Designing a minibinder for a bacterial DUF503 protein

The binder covers a sheet of strands on a bacterial DUF503 domain-containing protein. This surface is rich in valine and alanine, with polar and charged residues around its edges and a helix alongside.

Target sequence: MSAARVAVGTVEIHLPGVGSLKGKRHALKGLKEKLRHRFEISVAEVDHQDSWQRSTLALACVSADSRHANEVISKALDFIEDNVDGYVIDVQVEIL

Starting binder, 78 residues: MSRRERVEEIAREFIEHLEDEEAKREMKEALEEEGIVGFFKVMVAIFLANPKMELSDEAVEKLAEFNRVAGRDLRELQ

Backbone model:
């Protein structure tokens, strides 16, 4: 049996209204805090840390149940798309 | 022991439970060179590129512990 118990993903976002690195960091901190409050995931910005208007977030979810891991990461991605002040440009997800 | 140090120790234990030697080396190097966020970035990249990688129960348990102890935002541990 090889039920997947880990879900991982990356999300690339564009933030056209952001005018400073500090502004981006405040917006992303709020988003990440809401994600952590709602979902059992780890999250971090892993690319474009020096860009005002781009960010890549990495996410990981661990569960004993692959349906739950997939559900959690899918809902977290929907939440990002619905709550970012900008656009999702790319998403990658895998369930292990 | 600080939360950062606890999380780093958990990451090292997770890495040691991996069976893929290249993955272990890459994650260990990232942790040593870039800290917890570097480890996390490399781990996610490896798993995205290798979705069929088998993880032992021990590795999965350590990653679950990593998620619980790291808490909110991994960059806050840097």
């Amino acid at each position: 049996m090889s039920a997947a118990r880990v879900a991982v993903g990356t999300v690339e976002i564009h933030l056209p209204g952001v005018g400073s690195l500090k502004g981006k960091r405040h917006a992303l901190k709020g988003l990440k805090e809401k994600l952590r409050h709602r979902f059992e995931i780890s999250v971090a910005e892993v690319d474009h840390q020096d860009s005002w208007q781009r960010s890549t977030l990495a996410l990981a979810c661990v569960s004993a149940d692959s349906r739950h891991a997939n559900e959690v990461i899918s809902k977290a991605l929907d939440f990002i798309e619905d709550n970012v002040d900008g656009y999702v440009i790319d998403v990658q997800v895998e369930i292990l | 022991m600080s939360r950062r140090e606890r999380v780093e120790e958990i990451a090292r234990e997770f890495i040691e439970h991996l069976e893929d030697e290249e993955a272990k080396r890459e994650m260990k190097e990232a942790l040593e060179e870039e800290g917890i966020v570097g480890f996390f970035k490399v781990m996610v990249a490896i798993f995205l590129a290798n979705p069929k990688m088998e993880l032992s129960d021990e590795a999965v348990e350590k990653l679950a512990e990593f998620n619980r102890v790291a808490g909110r935002d991994l960059r806050e541990l840097q």

All structures and outcomes here are a model's predictions, plausible but untested by experiment. Each round edits the template, meaning the best design so far, and is compared with it. Residues belong to the binder unless marked as the target's.

1. What does P to L at loop position 51 do? Result: The ranking is about level, and the starting design remains the template. P51 rests against target E94, which leucine only grazes, while V60 gains a contact with target A64. Proline itself seems dispensable.

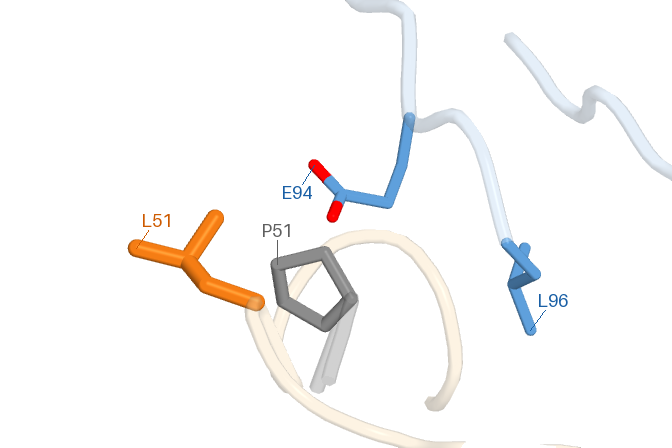
P to L at position 51 near target E94 and L96, with the old side chain gray, the new one orange and target residues blue. In every panel, a dashed line is a polar contact in that particular model; only those that persist from model to model count as bonds in the text.

2. What follows from S to A at loop position 56? Result: Computed binding holds steady, and the edit is not kept. Neither residue has a lasting contact with the target, which probably explains why the hydroxyl is not missed.

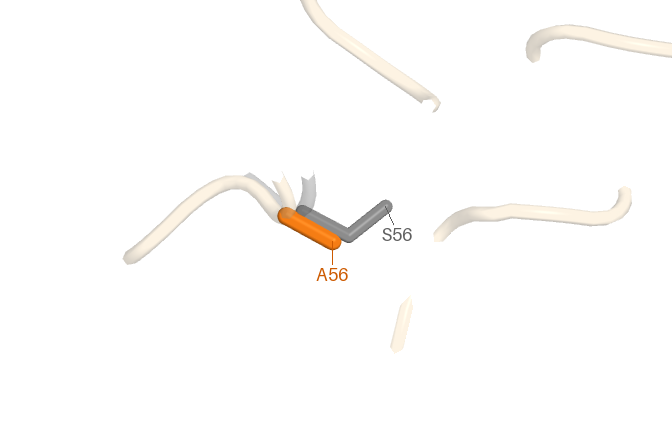
S to A at position 56, with no target residue close enough to draw.

3. How do L to N at position 48, in helix 3, and P to M at position 51 fare together? Result: The pair ranks far lower and is dropped. In the template, L48 lies against target V8, T10, Q92, V93 and E94, and P51 meets target E94. The variant cannot be placed reliably. Losing leucine's broad nonpolar contact is a plausible cause, though this round cannot separate the edits.

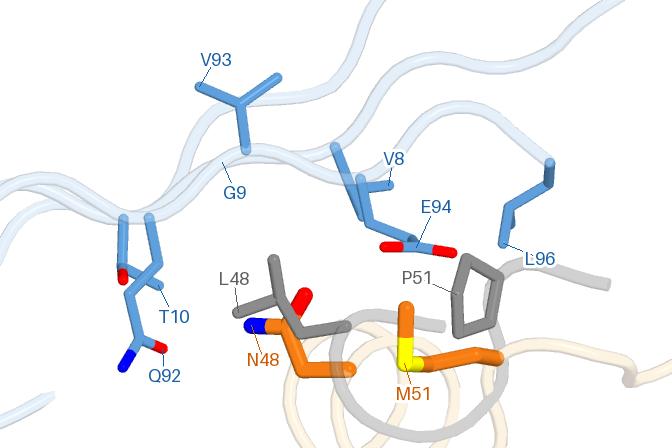
L to N at position 48 and P to M at position 51, near target V8, T10, Q92 and E94.

4. What about L to G at position 63, in helix 4, with D to T at loop position 73? Result: The modelled interface deteriorates sharply, so the template stands. L63 covers target V6 and V62, whereas glycine just brushes the latter. Threonine loses D73's salt bridge to target K32. Contacts also shift elsewhere, with L48 leaving target T10 and Q92. Either edit could be responsible.

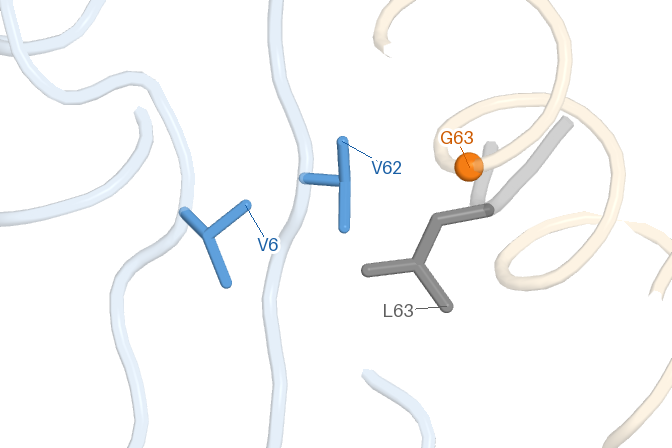
L to G at position 63, beside target V6 and V62.

5. What happens with N to Y at position 67, in helix 4? Result: The edit is expected to reduce affinity greatly and is discarded. N67 hydrogen-bonds to target S42 and the backbone of target A60. Tyrosine gives up those bonds and leans on target E40, I41 and S42. Its ring may be too bulky for the site.

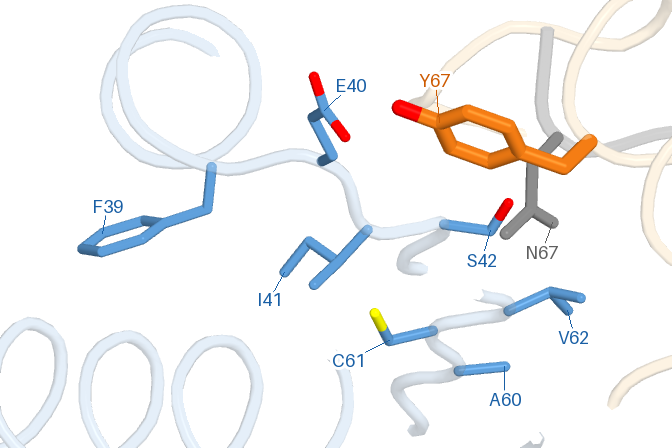
N to Y at position 67, among target E40, I41, S42 and A60.

6. How does M to A at position 43, in helix 3, compare? Result: It comes out behind in the prediction and is not kept. Methionine only skims target A60, and alanine makes no steady contact. Elsewhere, L55 loses target V6, and E76 approaches the like-charged target E33. M43 may support the interface indirectly.

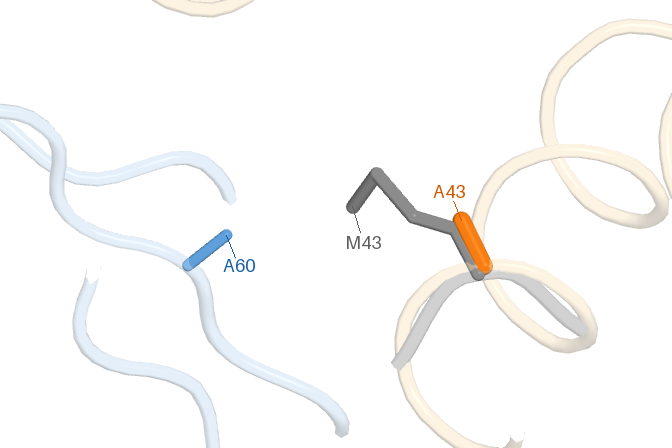
M to A at position 43, near target A60.

7. What is the effect of F to H at position 40, in helix 3? Result: Computed binding goes down steeply, and phenylalanine stays. F40 spans target S42, V43, A44, A58, L59 and A60, while the histidine variant has no dependable bound arrangement. A smaller, polar ring probably suits this largely nonpolar patch poorly.

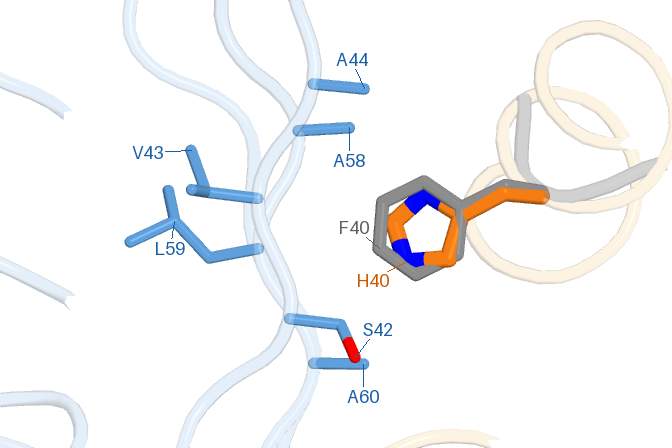
F to H at position 40, laid onto the earlier pose, with target S42, A44, A58 and A60.

8. What comes of N to M at position 67 with R to G at loop position 72? Result: The pair ranks higher and becomes the template. Methionine trades asparagine's hydrogen bonds for packing against target I41, S42, A60, C61 and V62. The backbone of R72 hydrogen-bonds to target R36, whereas that of G72 pairs with the backbone of target V43. L74 also gains target S42. Both nonpolar packing and glycine's flexibility may help, but their shares are unknown.

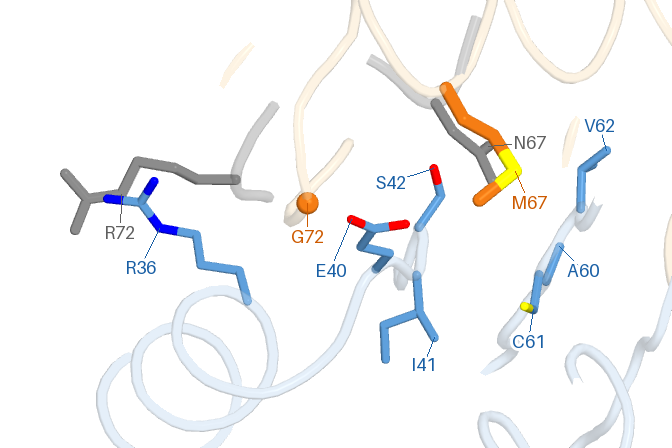
N to M at position 67 and R to G at position 72, with target R36, I41, S42, A60 and V62.

9. How does the design respond to F to L at position 47, in helix 3, plus P to L at position 51? Result: It falls far behind in the prediction, and neither edit is kept. F47 touches target V8 and L96, and P51 touches target E94, but the variant's placement is uncertain. Since L51 is neutral in round 1, suspicion falls on losing the aromatic ring, although the template differs.

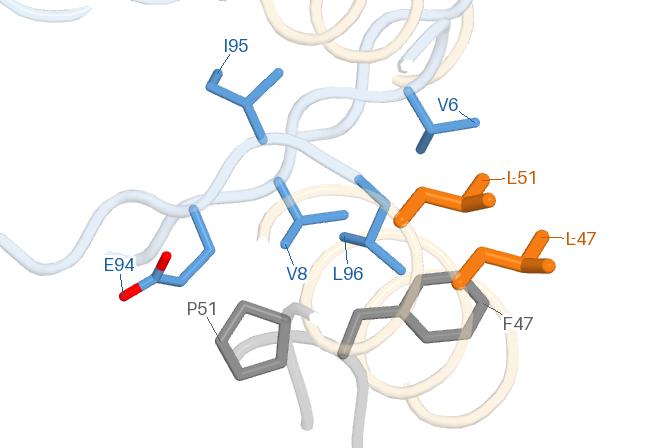
F to L at position 47 and P to L at position 51, laid onto the earlier pose, with target V8, E94 and L96.

10. And P to I at position 51? Result: The variant ranks far lower, so proline stays. The position's contact moves from target E94 to target V46, across the sheet, suggesting that the binder shifts. Because leucine is tolerated in round 1, isoleucine's branching next to the backbone may be what disturbs the loop.

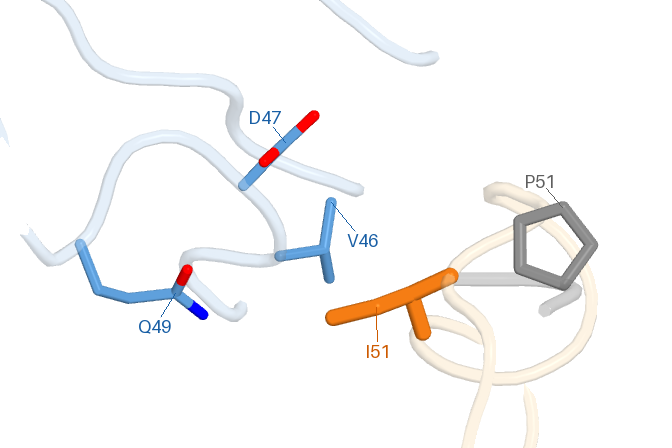
P to I at position 51, with the old binder laid onto the new pose near target V46, D47 and Q49.

11. What does L to A at position 48 do? Result: Predicted affinity drops heavily, and the edit is set aside. Alanine scarcely reaches target V8, Q92 and E94, and loses leucine's contacts with target T10 and V93. A methyl group appears too short for this patch.

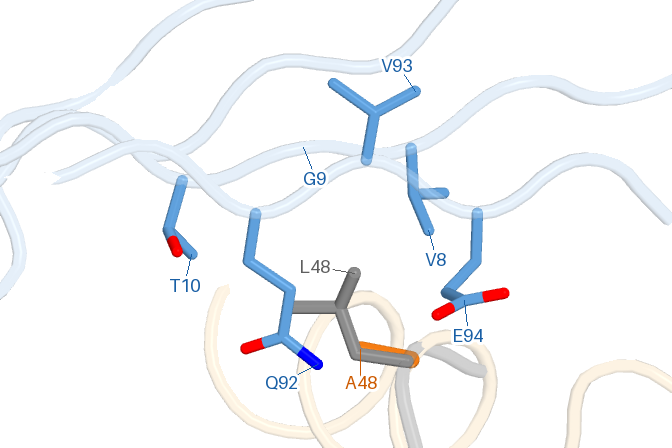
L to A at position 48, facing target V8, T10, Q92 and E94.

12. How do F to I at position 40 and D to E at position 57, in helix 4, fare? Result: The modelled interface deteriorates severely, leaving the template unchanged. F40 sits over the middle of the sheet and D57 forms a salt bridge with target R5, but the variant finds no convincing fit. Glutamate keeps the charge, so the lost ring is the likelier cause, though this is unproven.

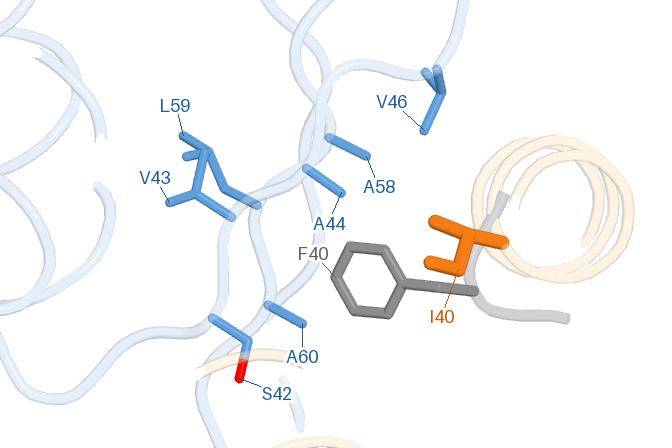
F to I at position 40, over target S42, A44, A58 and A60.

13. What about F to Y at position 47 with D to Q at position 73? Result: Computed binding goes far down, and both are dropped. One edit adds a hydroxyl where F47 meets the nonpolar target V8 and L96. The other removes the charge that pairs with target K32. Either could matter, and the variant's contacts are too uncertain to read.

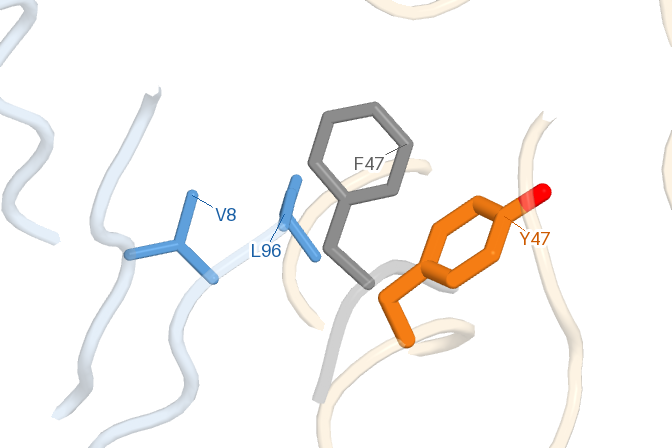
F to Y at position 47, beside target V8 and L96.

14. What follows from L to R at position 48? Result: The edit is expected to reduce affinity substantially, so leucine remains. Arginine hydrogen-bonds to target T10 and still meets target Q92 and E94, but loses target V8 and V93. The new bond apparently cannot replace nonpolar packing.

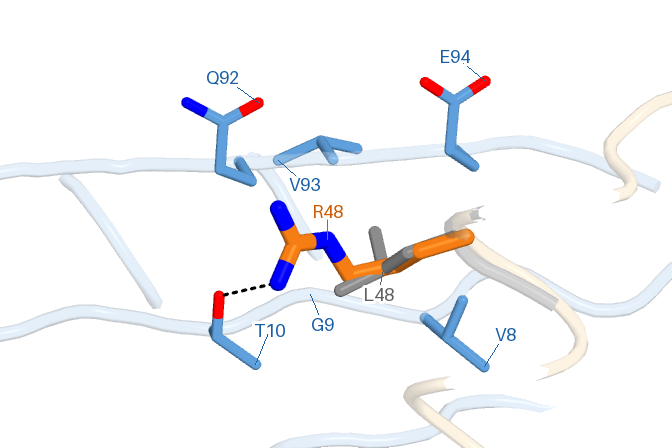
L to R at position 48, with target V8, T10, Q92 and E94.

15. How does N to K at loop position 50 compare? Result: It ranks about the same and is not adopted. Both side chains only brush target L96, so the added charge probably lies outside the main interface.

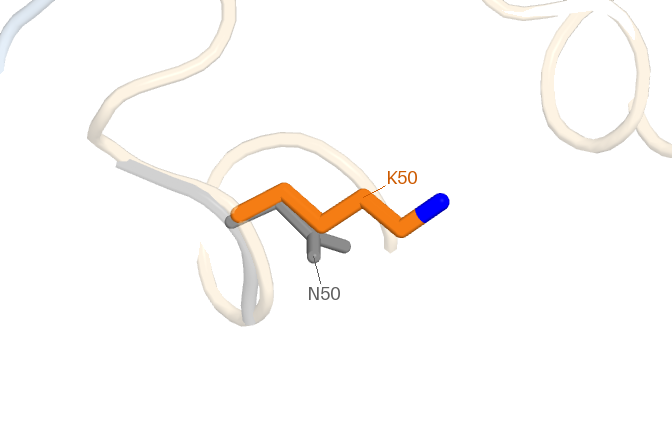
N to K at position 50, with no target residue near enough to show.

16. What does L to N at position 48 do alone? Result: It comes out far behind in the prediction and is discarded. Of leucine's partners, asparagine keeps only target E94, and L55 also loses target L96. A short polar residue here could therefore be enough to explain round 3.

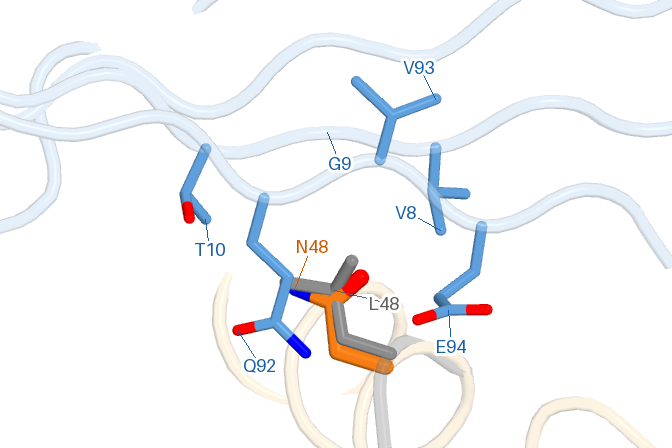
L to N at position 48, near target V8, T10, Q92 and E94.

17. What happens with M to K at loop position 53? Result: Computed binding is essentially unchanged, and the template stands. Lysine, like methionine, makes only glancing contact with target L96, suggesting a peripheral position.

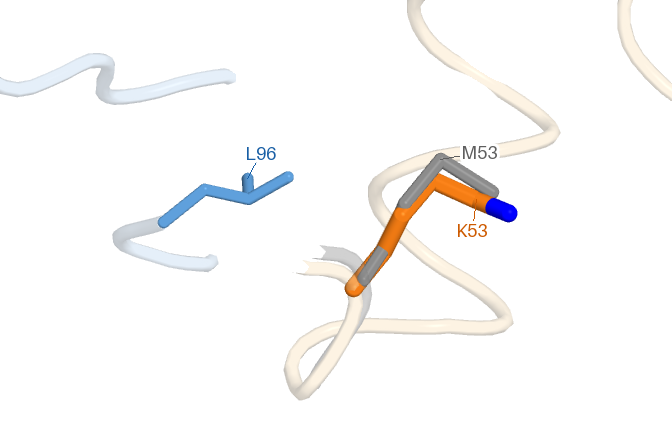
M to K at position 53, near target L96.

18. What is the effect of M to V at position 67? Result: The modelled interface improves, and valine is carried forward. It keeps methionine's contacts with target I41, S42, A60 and V62, though not target C61. V44 and L48 gain target G9, and R68 reaches target E40, while F40 loses target V43 and A44, and F47 loses target V8. The compact side chain may let the helices settle more favorably on the sheet.

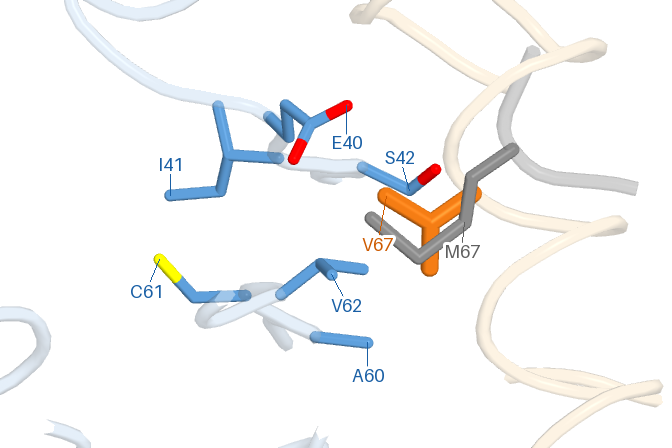
M to V at position 67, among target I41, S42, A60 and V62.

The best design overall comes from round 18 and carries N to V at position 67 and R to G at position 72. It ranks far higher than the start, and its interface is predicted with confidence.

Final sequence: MSRRERVEEIAREFIEHLEDEEAKREMKEALEEEGIVGFFKVMVAIFLANPKMELSDEAVEKLAEFVRVAGGDLRELQ

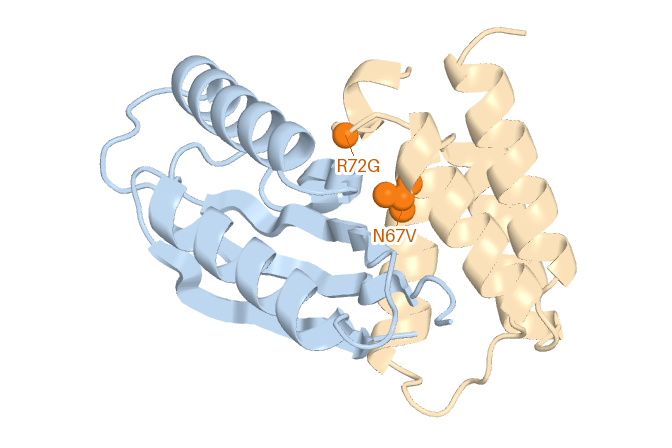
The final complex, with the target pale blue, the binder pale orange and side chains that differ from the start as orange spheres.

Against this target, the predictions favor nonpolar side chains laid across the sheet. On helix 3, that means phenylalanine at position 40 over target A58 to A60, leucine at 48 against target T10, Q92 and V93, and probably phenylalanine at 47 beside target L96. Methionine is preferred to alanine at 43. On helix 4, they favor a compact valine at 67 and probably leucine at 63. In the following loop, G72 bonds to the target backbone and D73 pairs with target K32, although the evidence for positions 47, 63, 72 and 73 comes only from paired edits.

The predictions disfavor small, polar or charged residues at 48, histidine and probably isoleucine at 40, tyrosine at 67 and isoleucine at 51. Loop positions 50, 53 and 56 tolerate the edits tried, with no computed gain.